# Fitting an antibody to the charged and nonpolar surface of uL24

How should an antibody cover a surface where exposed hydrocarbon lies right beside charged groups? Nonpolar side chains benefit from burial, while charges pay a price for leaving water. That was the problem posed by a patch of strands and loops on large ribosomal subunit protein uL24 from Legionella pneumophila.

Our target was this sequence: MKRIKSGDEVIVIAGKSKGHIGKVLRVIDDAVVVEGGNLIKKHIKPNPQKPENKGGIITREAPLHVSNVAHYNPVTKKADKVGFKYLESNGVSKKVRYYKSNNEIIDRI

We began with these antibody variable domains: VH: QVQLVQSGAEVKKPGASVKVSCKAFGYNFTEYDIHWVRQAPGQGLEWVGWINYNTGKTNYAQKFQGRVTMTRDTSISTAYMELSRLRSDDTAVYYCARDEVLYLGLGIWGQGTMVTVSS VL: DIQMTQSPSSVSASVGDRVTIACRASESVEVFLNWYQQRPGKAPQLLIYAANFLKSGVPSRFSGSGSGTDFTLTINSLQPEDFATYYCQQTIEYPWTFGGGTKLEIK

Every structure and outcome here was computed rather than measured, with changes in binding read from a prediction model's score for each interface. Residues were numbered sequentially along each chain, and "heavy" or "light" marked the antibody's. Each design was built on the best one so far, the parent, and compared with it.

## 1. Arginine in place of light Phe53

We started in CDR-L2, where arginine in place of light Phe53 was far inferior by the score. The phenyl ring had rested against target Asp30, Ala31, Pro63, Leu64 and His65. The variant could not be placed reliably, but a flexible, charged chain was presumably a poor match for that patch.

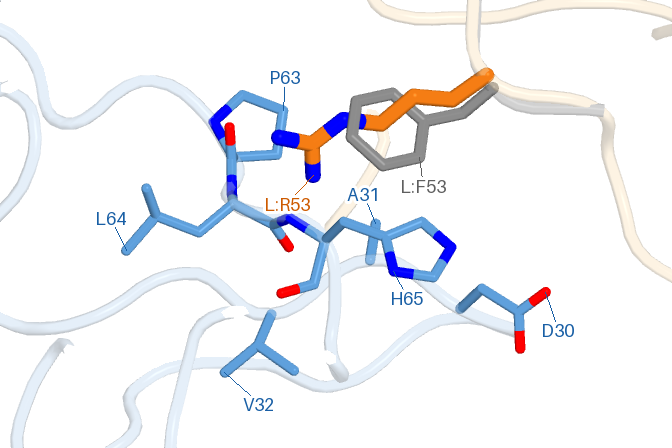
Arginine (orange) in place of light Phe53 (gray), overlaid on the parent's pose, with target Asp30, Ala31, Pro63, Leu64 and His65 in blue. These views use one predicted model apiece and draw its polar contacts as dashes; the discussion ignores those that don't recur across predictions.

## 2. Tryptophan in place of heavy Tyr103

In CDR-H3, tryptophan in place of heavy Tyr103 scored as inferior. Tyrosine had lain against target Arg60. The larger ring may have fitted less well, though the modelled complex was too uncertain to tell.

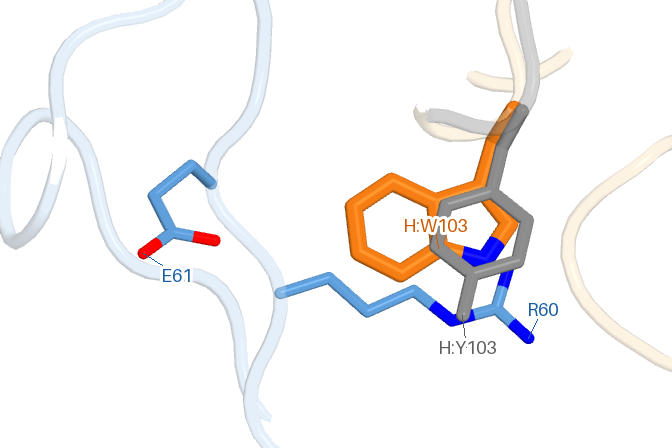
Tryptophan in place of heavy Tyr103, with target Arg60 and Glu61.

## 3. Aspartate in place of light Ile92

Aspartate in place of light Ile92, in CDR-L3, gave a far inferior score. Isoleucine had packed against target Lys42 while a backbone hydrogen bond linked it to target Arg60. No dependable structure emerged, but nearby positive charges apparently could not compensate for losing the hydrocarbon.

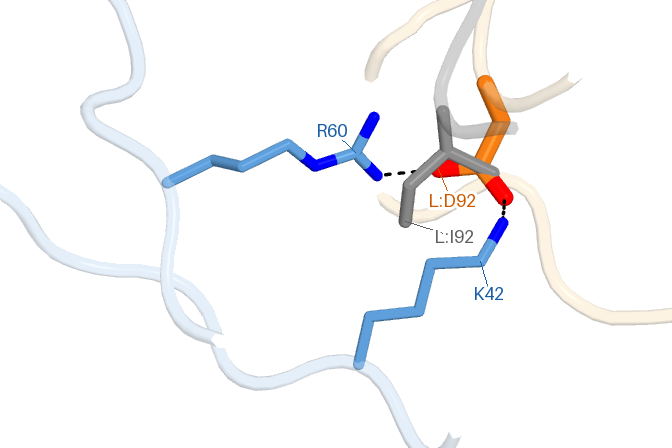
Aspartate in place of light Ile92, with target Lys42 and Arg60.

## 4. Tyrosine in place of light Phe53

With tyrosine in place of light Phe53, the design was far inferior by the score. Only a hydroxyl had been added to the ring that met target Ala31, Pro63 and their neighbours. It may have been crowded or cut off from water, but the prediction left its contacts unresolved.

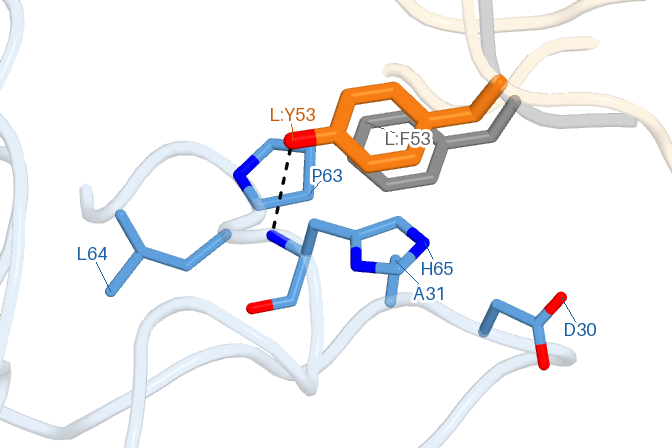
Tyrosine in place of light Phe53, with target Asp30, Ala31, Pro63, Leu64 and His65.

## 5. Glycine in place of heavy Val101

Glycine in place of heavy Val101, in CDR-H3, was superior by the score, and this design became the parent. Both residues only grazed target Arg26, so direct contact explained little. Nearby, Arg26 lost both a close approach to the like-charged heavy Arg98 and a salt bridge with heavy Glu100. Glycine's flexibility may have let the loop settle more comfortably.

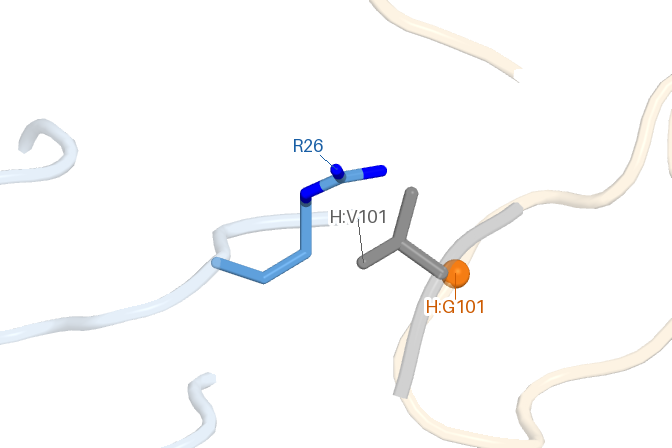
Glycine in place of heavy Val101, with target Arg26.

## 6. Arginine in place of heavy Tyr103

Against that new parent, arginine in place of heavy Tyr103 earned an inferior score. It still packed against target Arg60, but now two positive charges sat close together. Repulsion probably made it a poorer partner than the neutral ring.

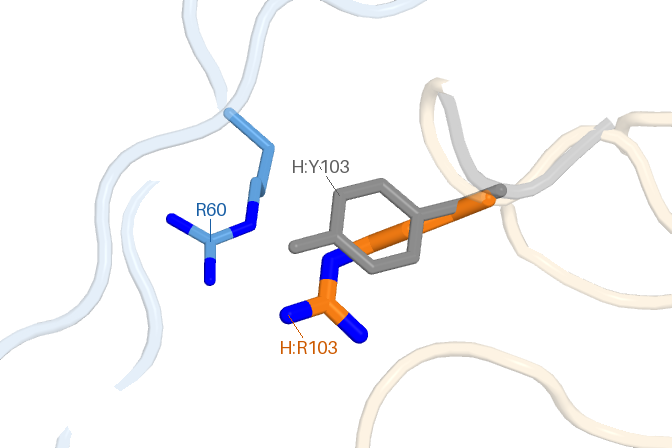
Arginine in place of heavy Tyr103, with target Arg60.

## 7. Leucine in place of light Tyr49

A framework substitution, leucine in place of light Tyr49, scored as superior and was carried forward. Tyrosine had touched target Ile28 and Ala31 and hydrogen-bonded to the Ile28 backbone. Leucine kept only the Ile28 packing, while light Ser56 gained a hydrogen bond to target Asp29. Perhaps the smaller side chain suited Ile28 and let its neighbours sit better.

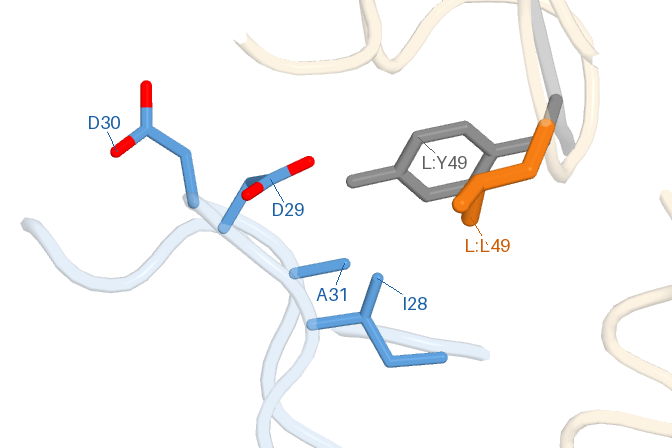
Leucine in place of light Tyr49, with target Ile28, Asp29, Asp30 and Ala31.

## 8. Histidine in place of light Phe53

By the score, histidine in place of light Phe53 was far inferior. It retained target Ala31, Pro63 and His65 but lost Asp30 and Leu64, and light Ser56 traded a hydrogen bond to target Asp29 for simple packing. The smaller, more polar ring seemed unable to cover the whole patch.

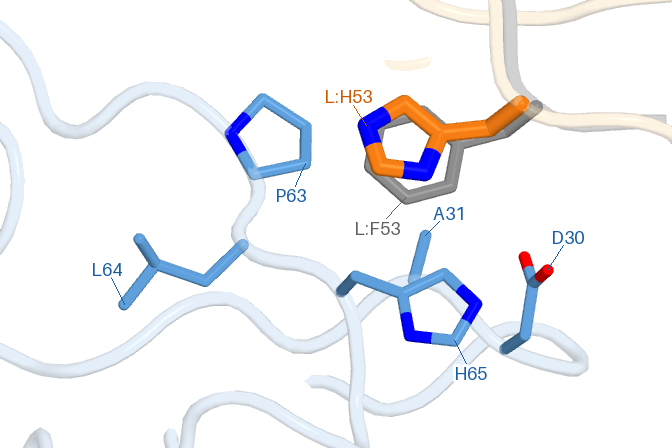
Histidine in place of light Phe53, with target Asp30, Ala31, Pro63, Leu64 and His65.

## 9. Leucine in place of heavy Glu100

Back in CDR-H3, leucine in place of heavy Glu100 produced a superior score and the next parent. Both residues made a backbone hydrogen bond with target Arg26 and leaned on target Ile28. Glutamate's salt bridge had already gone, so an uncharged side chain plausibly made a better neighbour for Ile28. Heavy Tyr103 also gained a hydrogen bond to target Arg60.

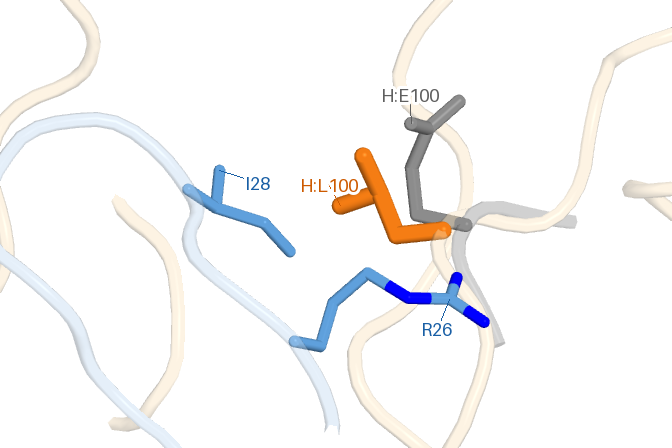
Leucine in place of heavy Glu100, with target Arg26 and Ile28.

## 10. Isoleucine in place of light Phe53

Isoleucine in place of light Phe53 came out far inferior by the score. It reached target Asp30, Ala31 and His65 but missed Pro63 and Leu64. Light Phe32 picked up Pro63, while contacts with target Leu25, Lys42 and Asp29 fell away elsewhere. Taken together, the substitutions here suggested a need for a broad, flat, wholly nonpolar ring.

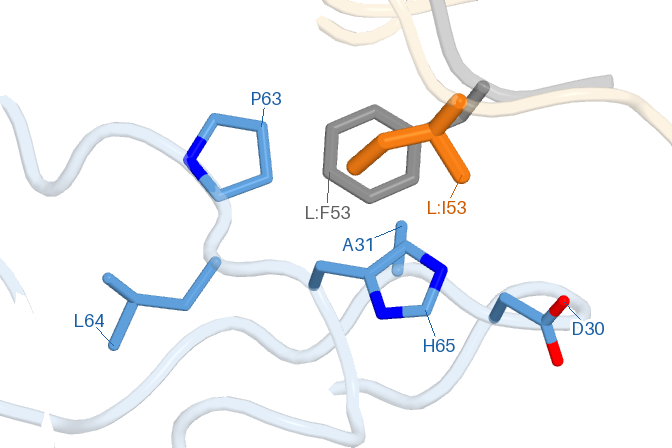
Isoleucine in place of light Phe53, with target Asp30, Ala31, Pro63, Leu64 and His65.

## 11. Isoleucine in place of heavy Leu100

Isoleucine in place of heavy Leu100 scored about level with the parent, so leucine stayed. The contacts with target Arg26 and Ile28 survived, suggesting that either isomer fitted. Elsewhere, target Arg60 exchanged its contacts with the heavy Tyr103 side chain for backbone hydrogen bonds, and heavy Leu102 lost touch with target Leu25.

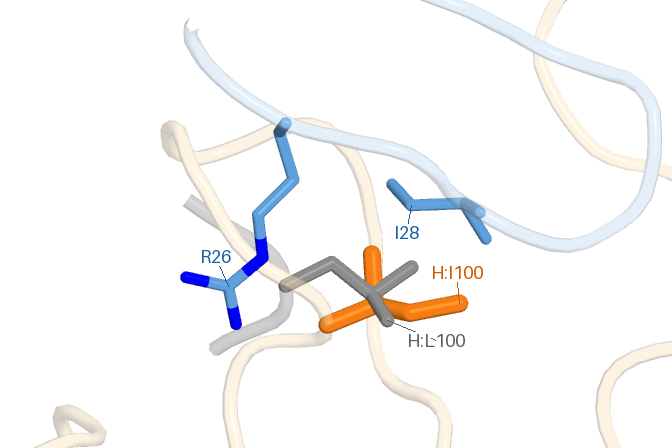
Isoleucine in place of heavy Leu100, with target Arg26 and Ile28.

## 12. Histidine in place of light Phe32

In CDR-L1, histidine in place of light Phe32 was inferior by the score. Phenylalanine had spanned target Ile40, Arg60 and Ala62, whereas histidine met only Ile40. Light Glu27 also stopped packing against target Lys42. Reduced nonpolar coverage was the likely cost.

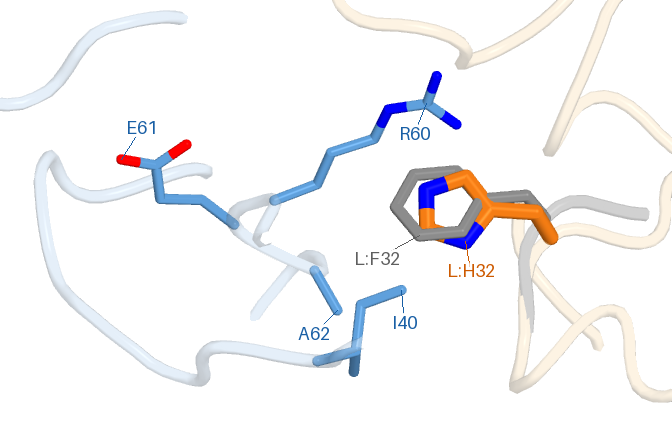
Histidine in place of light Phe32, with target Ile40, Arg60, Glu61 and Ala62.

## 13. Aspartate in place of heavy Tyr32

Aspartate in place of heavy Tyr32, in CDR-H1, left the score essentially unchanged and was not kept. A glancing contact with target Arg26 became a salt bridge. The attraction may have been offset by the cost of stripping water from both charges.

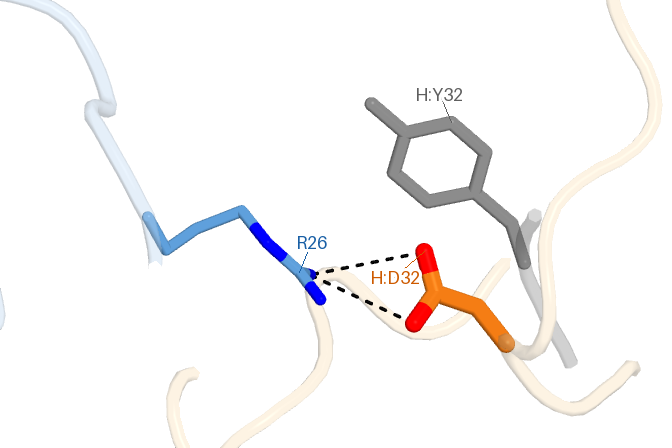
Aspartate in place of heavy Tyr32, with target Arg26.

## 14. Lysine in place of light Ile92

The design with lysine in place of light Ile92 scored as far inferior. Packing against target Lys42 remained, but the backbone hydrogen bond moved from target Arg60 to Lys42. Light Glu27 lost its salt bridge and packing with Lys42, and heavy Tyr103 lost its hydrogen bond to Arg60. Since aspartate had also fared badly, this position appeared to prefer hydrocarbon to either charge.

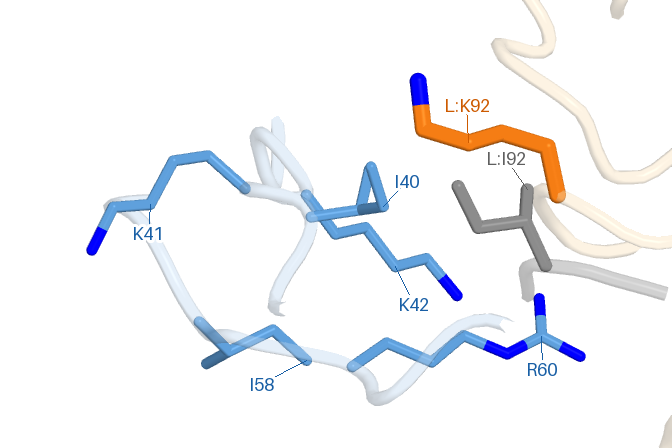
Lysine in place of light Ile92, with target Ile40, Lys41, Lys42, Ile58 and Arg60.

## 15. Lysine in place of light Ser56

Lysine in place of light Ser56, in CDR-L2, was comparable by the score, and the parent stood. The backbone hydrogen bond to target Asp29 persisted, while serine's side-chain bond gave way to packing, with no salt bridge. Heavy Tyr103 lost its hydrogen bond to target Arg60. The backbone may have mattered more here than the side chain.

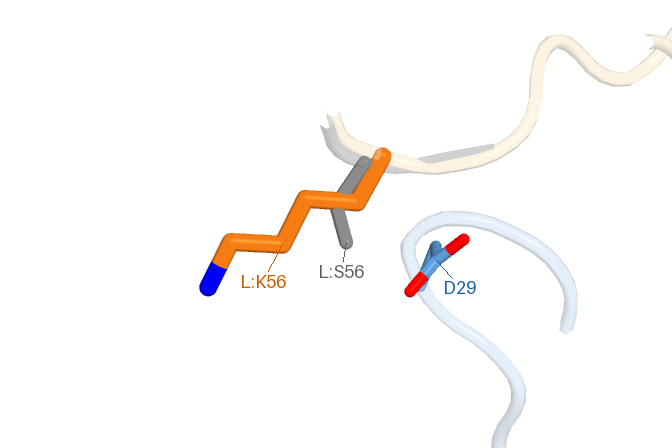
Lysine in place of light Ser56, with target Asp29.

## What the predictions favored

The best overall was design 9, far superior to the start by the score. It carried glycine in place of heavy Val101, leucine in place of light Tyr49 and leucine in place of heavy Glu100, and its interface was predicted with confidence.

Its sequence was: VH: QVQLVQSGAEVKKPGASVKVSCKAFGYNFTEYDIHWVRQAPGQGLEWVGWINYNTGKTNYAQKFQGRVTMTRDTSISTAYMELSRLRSDDTAVYYCARDLGLYLGLGIWGQGTMVTVSS VL: DIQMTQSPSSVSASVGDRVTIACRASESVEVFLNWYQQRPGKAPQLLILAANFLKSGVPSRFSGSGSGTDFTLTINSLQPEDFATYYCQQTIEYPWTFGGGTKLEIK

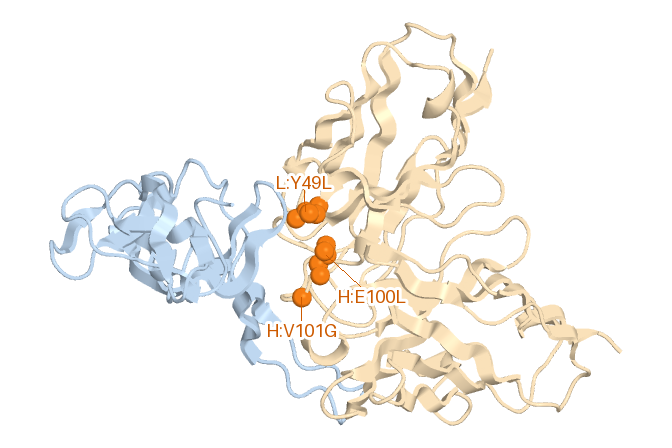
The whole final complex, with the target pale blue, the antibody pale orange and the side chains that differ from the start as orange spheres.

So what did this target want? The predictions favored phenylalanine at light 53, covering the patch around target Ala31 and Pro63, and isoleucine at light 92, against target Lys42. Around target Arg60, they favored phenylalanine at light 32 and tyrosine at heavy 103. Beside target Ile28, they preferred aliphatic side chains: leucine at light 49, and leucine or isoleucine at heavy 100, followed by glycine at heavy 101. Heavy Leu102 and Leu104 added nonpolar packing, and light Asp1, Glu27, Lys55 and Glu93 formed salt bridges, though none of these was varied.

Predicted binding suffered most when light Phe53 was replaced or light 92 was given a charge, and it also fell with histidine at light 32 or with tryptophan or arginine at heavy 103. Offering an opposite charge to target Arg26 or Asp29 brought no clear gain. For all the charge on this surface, the predictions favored well-fitted, uncharged side chains.